# Interface mutations in a minibinder against UPF0301 protein DRM94_15040

Target, the UPF0301 protein DRM94_15040 from Gammaproteobacteria: MQTLQNHFLLAMPSLTDAYFQRSLVYLCEHNSEGAMGLVVNIPVDMTLDNMLAKLKLSPPDTTEMKQPVLQGGPVHADRGFVLHSFRPGFNSTLQVSDEMMVTTSKDILETLGTDDAPSHWLVALGYAGWSAGQLEQELADGSWLVIPPNPKLVFDTPIHQRWQQAAASIGVNPLHLSSQVGHS

Starting design, a 66-residue minibinder: SDKNSWYAKHLRRKLKLFLGKLDGYEDLEDDEVVERVVEKMRKGGFELSDEDIEILKEGYREYRAQ

Structure prediction before any mutation:
């Protein structure tokens, strides 16, 4: 079976976990030992510049630095995970594809808003994890739809539009998905 | 449970990277090697709890067994 690394998971109404209701997950890793992903469409009530200020960093005063931080998942929700375009050299980088990387070390945070940053990036708190076989079972249960790789979905799409645009990209009418009352 | 999480596996993979940055570690006691790795990882921006350090210790023992 092909890995779903670098794909998205679109939450279906049959998914009973309230944390992931109406979520879009980017899968950073998927193999025989499990999976790891970041929810990319649910903001927390905190802007990036405010987060960085609490870490005693001095970000530029730009619109980019006013973007919200994302609620990436329930695991290690006090830790930042940066999903970004190709830019090697950070200490805790996982390369997901030729175009996509995830970094969890603080060194990347010092670059955001500067010329040393990746060309595209977003910041999430926490991650979503699946144990061995768990994601495959959830897929078999119809909990998720798989969305093909599409970096523009996270880097060129406003947060509130990401879920709808992911559904549309595979020919699914988002309004038909909202009719699944009673599955939870 | 936490030892099998994605983050624990990620730490084990980064252990190998930081070992490659050390020189002459194979003659040192296991705990001394891990202490040096932890020091380098913290300078590199990792926040490592006591549980994370135990994961690194176990990871190094596994590394040596190969």
């Amino acid at each position: 079976m092909q890995t779903l690394q670098n794909h998205f998971l679109l939450a279906m109404p049959s998914l009973t976990d309230a944390y992931f209701q109406r979520s879009l997950v980017y899968l950073c890793e998927h193999n025989s030992e499990g999976a790891m992903g970041l929810v990319v469409n649910i903001p927390v009530d905190m802007t990036l510049d405010n987060m960085l200020a609490k870490l005693k960093l001095s970000p530029p005063d730009t619109t980019e630095m006013k973007q919200p931080v994302l609620q990436g998942g329930p695991v290690h929700a006090d830790r930042g995970f940066v999903l970004h375009s190709f830019r090697p050299g950070f200490n805790s980088t996982l390369q997901v594809s030729d175009e996509m990387m995830v970094t969890t070390s603080k060194d990347i945070l010092e670059t955001l808003g500067t010329d040393d940053a990746p060309s595209h990036w977003l910041v999430a708190l926490g991650y979503a994890g699946w144990s061995a076989g768990q994601l495959e079972q959830e897929l078999a249960d119809g909990s998720w739809l798989v969305i093909p790789p599409n970096p523009k979905l996270v880097f060129d799409t406003p947060i509130h539009q990401r879920w709808q645009q992911a559904a549309a990209s595979i020919g699914v009418n988002p309004l038909h998905l909202s009719s699944q009352v009673g599955h939870s | 449970s936490d030892k099998n999480s994605w983050y624990a596996k990620h730490l084990r993979r980064k252990l190998k990277l930081f070992l490659g940055k050390l020189d002459g570690y194979e003659d040192l006691e296991d705990d001394e090697v891990v202490e040096r790795v932890v020091e380098k990882m913290r300078k590199g921006g990792f926040e490592l709890s006591d549980e994370d350090i135990e994961i690194l210790k176990e990871g190094y023992r596994e590394y040596r067994a190969q």

The site comprised target strand residues, including Glu29, Met36, Phe81 and Thr93, loop residues, including Glu33, His76, Arg79, Asn91, Ser92 and Tyr127, and the helical residue Lys106. The binder met it with helix 1, the end of helix 2, the following loop and Asp52 of helix 3. All structures and binding outcomes described here were predicted computationally, and none was measured in an experiment.

Each variant was made from, and compared with, the working design, meaning the best design up to that point. All mutations were in the binder.

## Helix 1 and the target surface around Phe81 and Glu33

The first variant carried p.Tyr7Trp. In helix 1, Tyr7 had rested against target His76, Arg79, Phe81 and Tyr127 and hydrogen-bonded to Arg79. For this mutation, the predicted effect on binding was favorable, and the variant became the working design. Trp7 kept those neighbors and a backbone hydrogen bond to Tyr127, but lacked the bond to Arg79. Elsewhere, the backbone of binder Glu47 bonded to target Arg79, and binder Phe18 left target Asn91. The larger indole ring probably covered this largely aromatic patch more fully.

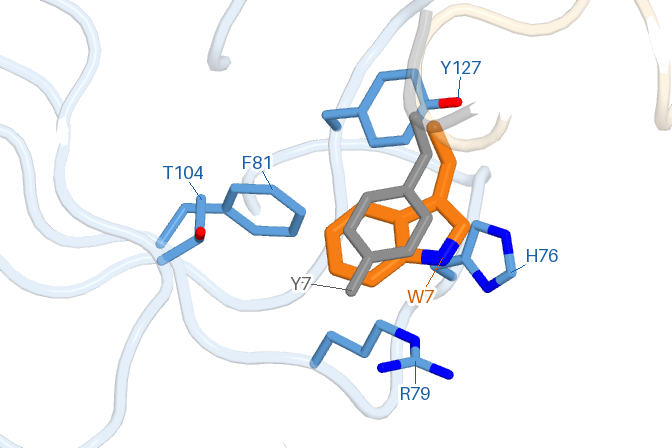
The p.Tyr7Trp mutation, with the old side chain in gray, the new one in orange, and target His76, Arg79, Phe81, Thr104 and Tyr127 in blue. These views use one predicted model apiece and draw its polar contacts as dashes; the text goes by what most predictions agree on, which may be fewer bonds.

Next, p.Lys9Arg was combined with p.Leu17Lys, both in helix 1. Lys9 had formed a salt bridge with target Glu33 and a hydrogen bond to its backbone, while Leu17 had only grazed target Asn91. The double change was predicted to help binding and was carried forward. Arg9 kept the salt bridge and also lay against Glu33, whereas Lys17 remained at the fringe of Asn91. The broad guanidinium group may have suited the acidic loop, although the two contributions were not separated.

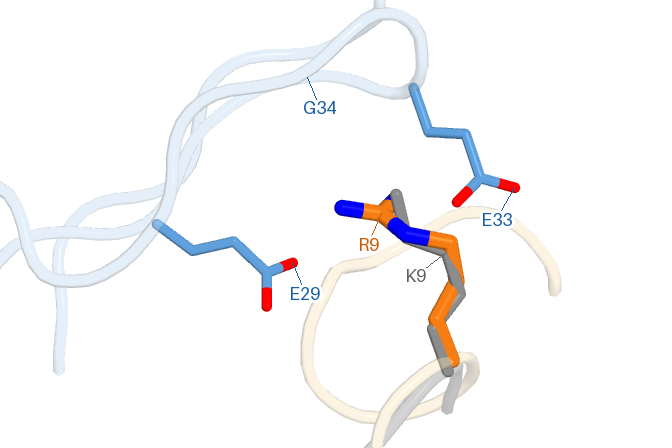
The p.Lys9Arg mutation beside target Glu29, Glu33 and Gly34.

Another variant paired p.Arg13Asn with p.Gly44Ser. Arg13, in helix 1, had formed a salt bridge with target Glu29, and Gly44, at the end of helix 2, had hydrogen-bonded through its backbone to target Asn91. The modelled complex was less tightly bound than that of the working design, which was retained. Asn13 made no lasting target contact, while Ser44 kept the backbone bond and leaned on Asn91. Losing the charge pair was a plausible cost, but the serine could also have contributed.

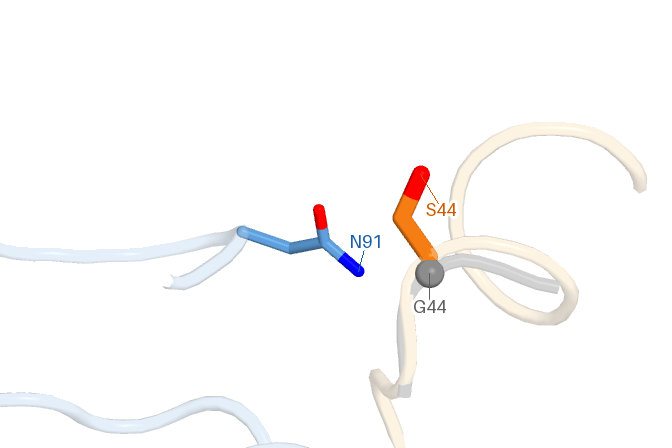
The p.Gly44Ser mutation beside target Asn91.

## The binder face opposite target Asn91, Ser92 and Lys106

The mutations p.His10Phe and p.Phe46Val were introduced together. His10, in helix 1, had hydrogen-bonded to target Ser92 and Thr104, and the loop residue Phe46 had lain against Ser92. For this pair, the computed verdict on binding was favorable, and both entered the working design. Phe10 contacted target Thr104, and Val46 met target Ser105. Binder Lys14 exchanged its packing against target Ser92 for hydrogen bonds to that residue and the Asn91 backbone. Moving nonpolar bulk from the loop to the helix may have improved the fit, though neither mutation could be credited alone.

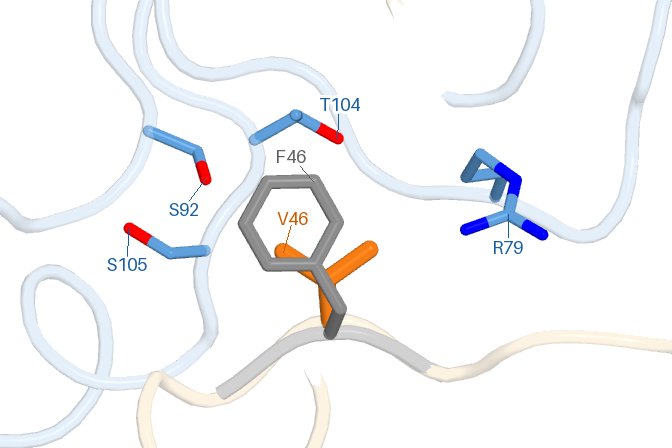
The p.Phe46Val mutation with target Arg79, Ser92, Thr104 and Ser105.

In p.Gly44Val, a branched residue replaced the glycine whose backbone bonded to target Asn91. The change was predicted to hurt binding severely and was not kept. Val44 preserved the bond and pressed against Asn91, but binder Lys14 lost its hydrogen bonds to target Asn91 and Ser92, and binder Val46 lost target Ser105. The added bulk appeared to disturb how the neighboring residues were seated.

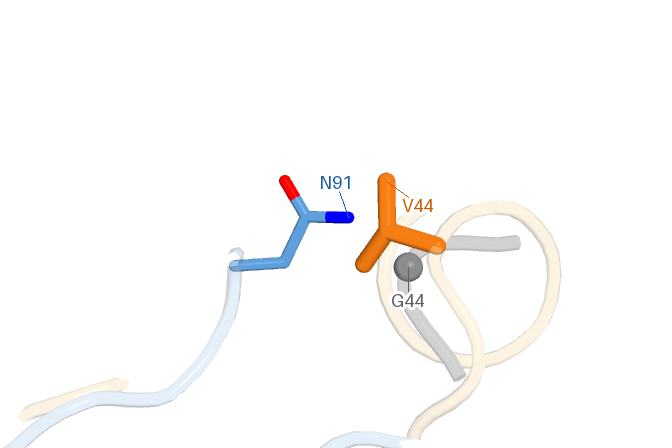
The p.Gly44Val mutation next to target Asn91.

The p.Lys14Gln mutation removed the charge from the helix 1 residue that bonded to target Ser92 and the Asn91 backbone. The variant was expected to bind about as tightly as the working design, which stayed unchanged. Gln14 hydrogen-bonded to Ser92 and rested against it, while binder Lys17 took over the bond to the Asn91 backbone. This exchange suggested that a positive charge at position 14 was dispensable.

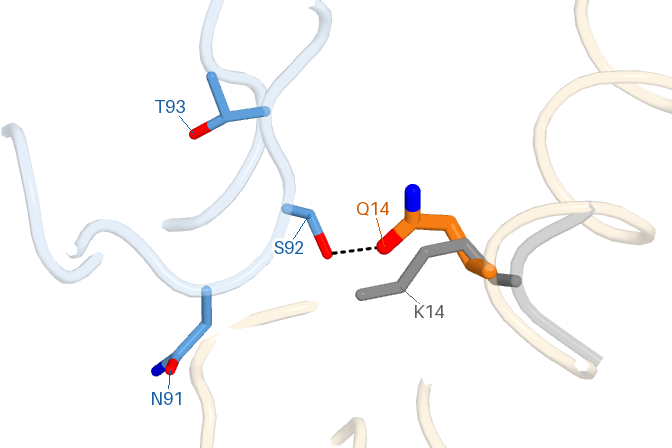
The p.Lys14Gln mutation with target Asn91, Ser92 and Thr93.

In the binder loop, p.Glu47Asp shortened a residue that had packed and formed a salt bridge with target Lys106, and whose backbone bonded to target Arg79. Here the predicted verdict on binding was neutral, and Glu47 was retained. Asp47 kept only the backbone bond. The salt bridge probably contributed little, as is common where water competes for charged groups.

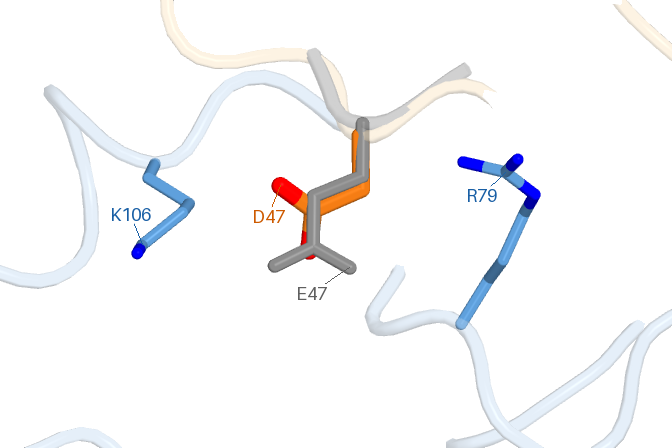
The p.Glu47Asp mutation with target Arg79 and Lys106.

The next variant combined p.Lys14Tyr and p.Gly45Glu. Lys14 had bonded to target Asn91 and Ser92, and the loop residue Gly45 had shared a backbone-to-backbone hydrogen bond with target Lys106. Together the changes greatly weakened predicted binding, and neither was adopted. Tyr14 scarcely reached Ser92. Glu45 kept the backbone bond, lay against Lys106 and bonded to the backbone of target Asp107, but came close to target Glu110. Repulsion between these carboxylates, the contacts lost at position 14, or both could have been responsible.

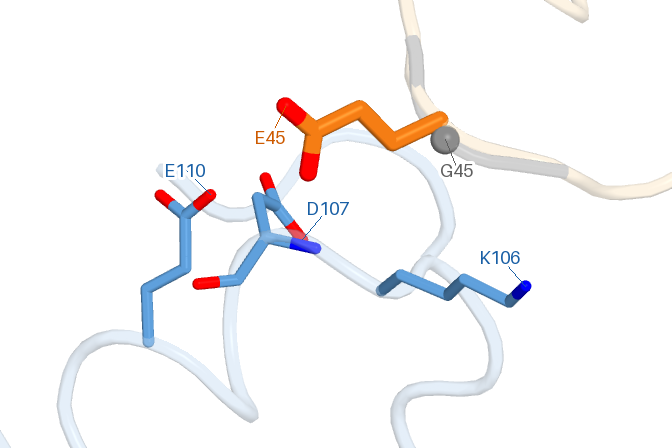
The p.Gly45Glu mutation with target Lys106, Asp107 and Glu110.

With p.Gly44Leu, a large aliphatic side chain was placed where the glycine backbone bonded to target Asn91. The computed complex was far less tightly bound than that of the working design, so Gly44 remained. Leu44 kept the bond and added packing against Asn91, while binder Lys14 lost its bond to target Ser92 and binder Val46 parted from target Ser105. The resemblance to valine suggested either limited room or a helix-ending backbone conformation best adopted by glycine.

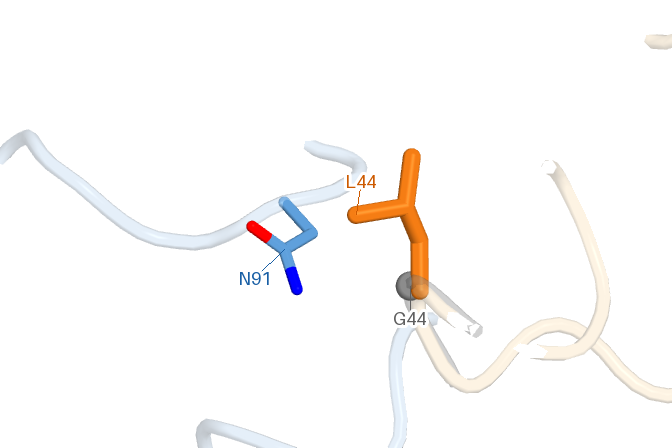
The p.Gly44Leu mutation beside target Asn91.

The p.Lys14Leu mutation put a nonpolar residue in place of the lysine that hydrogen-bonded to target Ser92 and the Asn91 backbone. For this substitution, the modelled effect on binding was favorable, and it joined the working design. Leu14 settled against Ser92, and binder Lys17 picked up the bond to the Asn91 backbone. Binder Phe10 shifted from target Thr104 to Thr93, and binder Val46 loosened from target Ser105. Leucine, a good helix former, probably covered Ser92 without the cost of stripping water from a polar group.

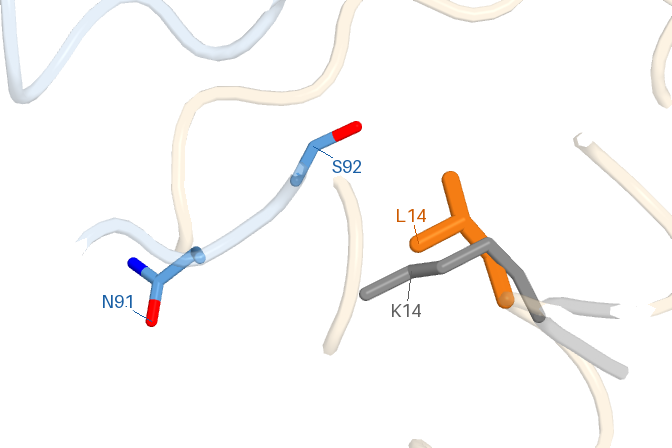
The p.Lys14Leu mutation with target Asn91 and Ser92.

## The aromatic residues of helix 1 and the flanking contacts

One variant carried both p.Phe10Lys and p.Glu47Gln. Phe10 had rested on target Thr93, and Glu47 at this stage held only its backbone bond to target Arg79. The combined change was predicted to be very damaging to binding and was set aside. The binder adopted a different pose, in which Lys10 formed a salt bridge with target Glu29 and touched target Leu94. Gln47 contacted target Gly89 and Phe90 and made backbone bonds with target Ser92 and Thr93. A charge replacing the ring may have driven the rearrangement, but that mutation was not tested alone.

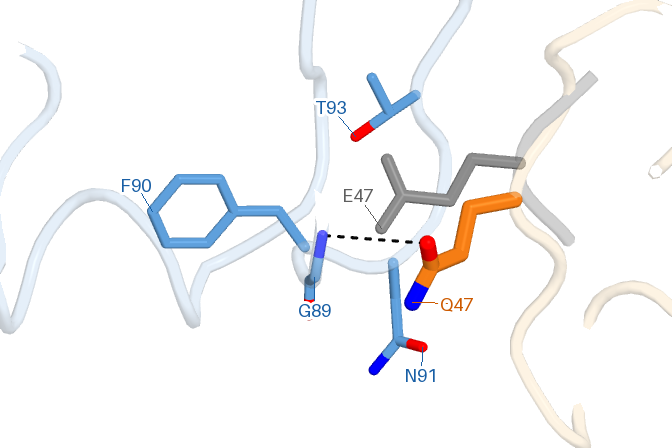
The p.Glu47Gln mutation with target Gly89, Phe90, Asn91 and Thr93, shown with the old binder superimposed on the new pose.

In p.Trp7Gln, an amide replaced the indole that lay among target His76, Arg79, Phe81 and Tyr127. The variant was predicted to bind far less tightly than the working design and was not retained. It could not be placed reliably on the target, so no new contacts were assigned. This was consistent with the ring serving as an anchor that a smaller polar group could not replace.

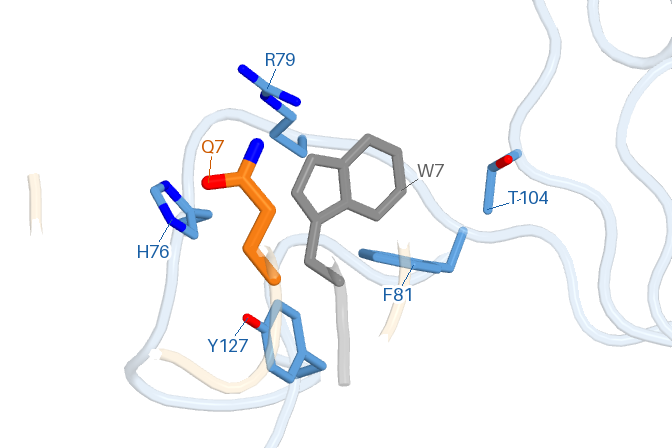
The p.Trp7Gln mutation with target His76, Arg79, Phe81, Thr104 and Tyr127.

The mutations p.Lys17Ser and p.Gly44Ser altered two partners of target Asn91. Lys17 had bonded to its backbone, and Gly44 had engaged it through the binder's own backbone. For this pair, the computed verdict on binding was strongly unfavorable, and the working design stood. Ser17 had no persistent target contact, while Ser44 again kept its bond and touched Asn91. Serine was probably too short at position 17 and may have been poorly accommodated at position 44, but their shares remained unresolved.

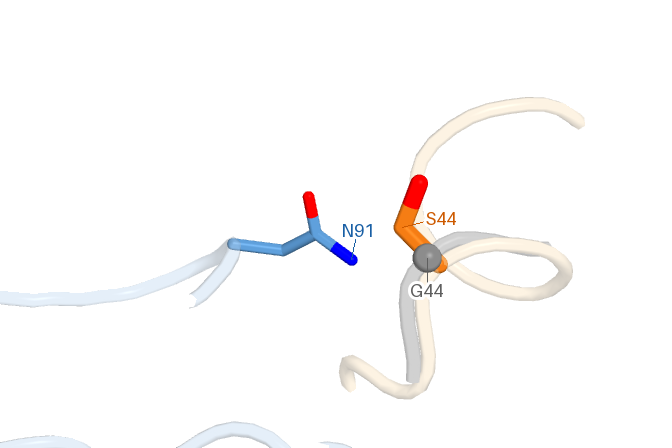
The p.Gly44Ser mutation of this variant, shown with target Asn91.

The p.Phe10Leu mutation exchanged the ring lying on target Thr93 for a smaller aliphatic group. The change hurt predicted binding, and Phe10 was kept. Leu10 contacted target Leu94 instead, and target Glu29 gained a salt bridge with binder Arg9 while losing its hydrogen bond with binder Trp6. Nonpolar character alone thus seemed insufficient, and the size or flatness of the ring may have helped position helix 1.

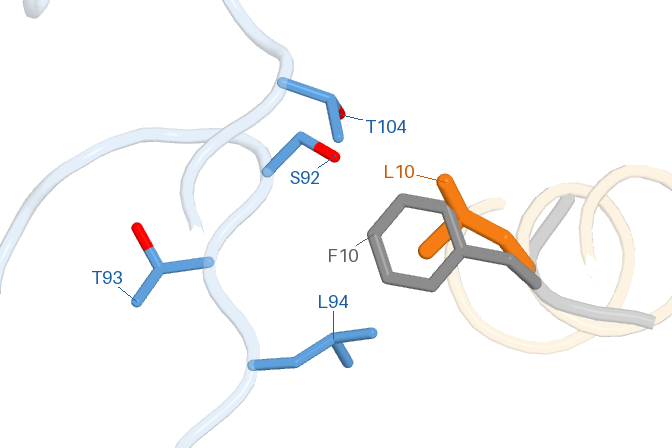
The p.Phe10Leu mutation with target Ser92, Thr93, Leu94 and Thr104.

Next, p.Lys21Gly was paired with p.Glu47Leu. Lys21, in helix 1, had only brushed target Asn91, and Glu47 had bonded through its backbone to target Arg79. The modelled complex was about as tightly bound as that of the working design, and neither mutation was carried forward. Gly21 made no stable target contact, and Leu47 preserved the bond to Arg79. Unless opposing effects cancelled, neither original side chain contributed much.

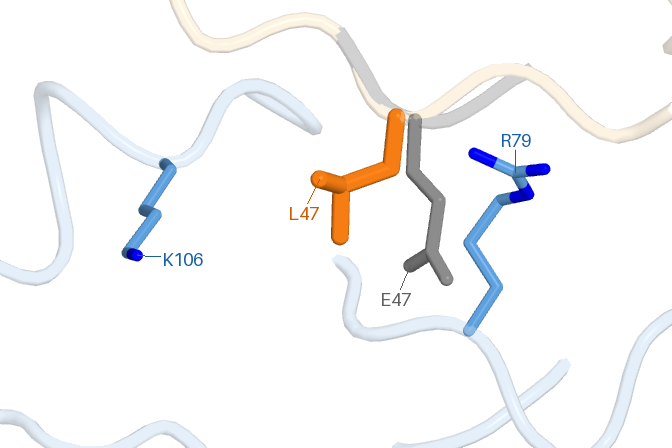
The p.Glu47Leu mutation with target Arg79 and Lys106.

With p.Trp7Asp, a short acidic residue replaced the tryptophan that contacted target His76, Arg79, Phe81 and Tyr127. In this case the predicted effect on binding was strongly unfavorable, and Trp7 remained. As with glutamine, no dependable bound arrangement emerged. The nearby target Arg79 apparently could not compensate for the missing ring and for a charge facing aromatic surfaces.

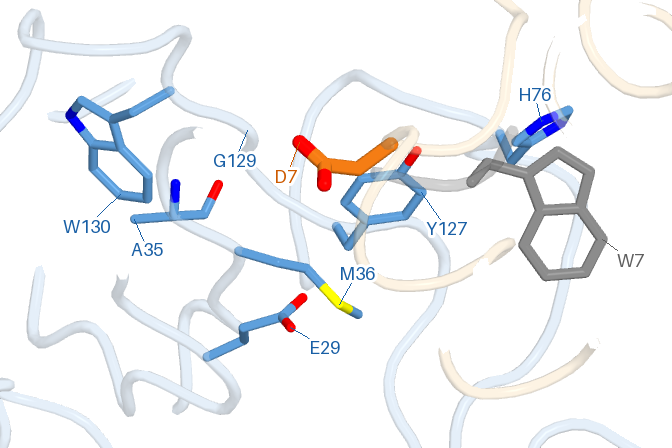
The p.Trp7Asp mutation with target residues including Glu29, Met36, His76, Tyr127 and Trp130.

## Side chains bordering the target Asn91–Ser92 loop

The p.Val46Ile mutation enlarged a loop residue that made only glancing contact with target Ser92 and Ser105. The change was computed to be roughly neutral for binding, and Val46 was retained. Ile46 reached far enough to lie against Ser92. That contact brought no evident benefit, which suggested that either branched side chain was adequate.

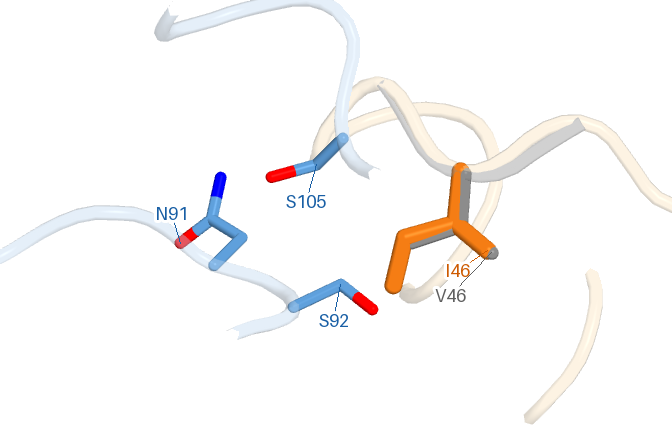
The p.Val46Ile mutation with target Asn91, Ser92 and Ser105.

In p.Lys17Leu, leucine replaced the helix 1 lysine that hydrogen-bonded to the backbone of target Asn91. The variant was expected to bind less tightly than the working design and was not adopted. Leu17 merely skimmed Asn91. Its side chain could not donate a hydrogen bond, which probably explained the preference for lysine in this background.

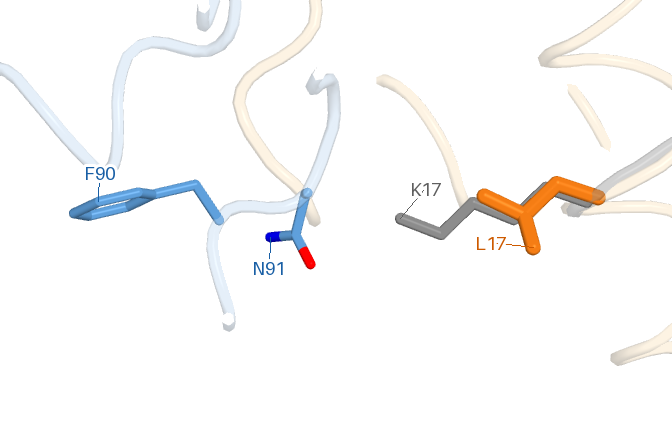
The p.Lys17Leu mutation with target Phe90 and Asn91.

## The interface as a whole

The best design overall carried p.Tyr7Trp, p.Lys9Arg, p.His10Phe, p.Lys14Leu, p.Leu17Lys and p.Phe46Val. It was predicted to bind far better than the starting design, and its interface was modelled with confidence.

Final design: SDKNSWWARFLRRLLKKFLGKLDGYEDLEDDEVVERVVEKMRKGGVELSDEDIEILKEGYREYRAQ

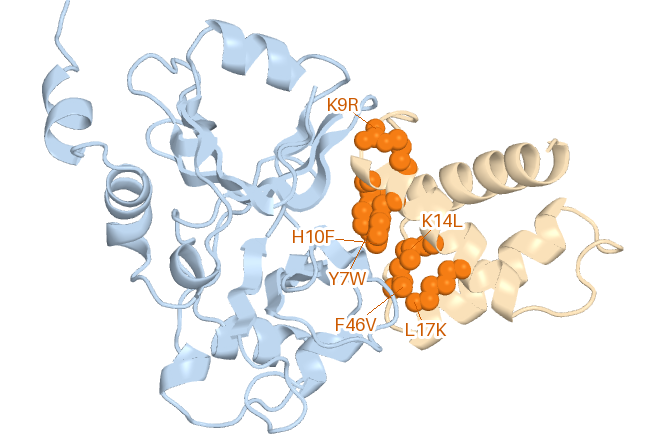
The whole final complex, with the target in pale blue, the binder in pale orange and the side chains that differ from the starting design as orange spheres.

The predictions favored an interface carried mainly by binder helix 1. They preferred tryptophan at position 7 against target His76, Arg79, Phe81 and Tyr127, phenylalanine at position 10 by target Thr93, leucine at position 14 over target Ser92, and a long hydrogen-bond donor at position 17 for the target Asn91 backbone. Arginines at positions 9 and 13 complemented target Glu33 and Glu29, respectively, although their support came only from paired mutations. Binder Trp6, contacting target Glu29, Met36, Phe81 and Tyr127, and binder Asp52, paired with target Arg79, were never varied.

Around the binder loop, the predictions favored backbone hydrogen bonding with little bulk: glycine at position 44 and, less certainly, at position 45. Position 46 accepted valine or isoleucine, and position 47 tolerated acidic or nonpolar side chains. The predictions argued against small polar or acidic residues at position 7, a bulky side chain at position 44, and leucine at position 10 or 17. On the weaker evidence of paired mutations, they also disfavored lysine at position 10, tyrosine at position 14 and an acidic residue at position 45, near target Glu110.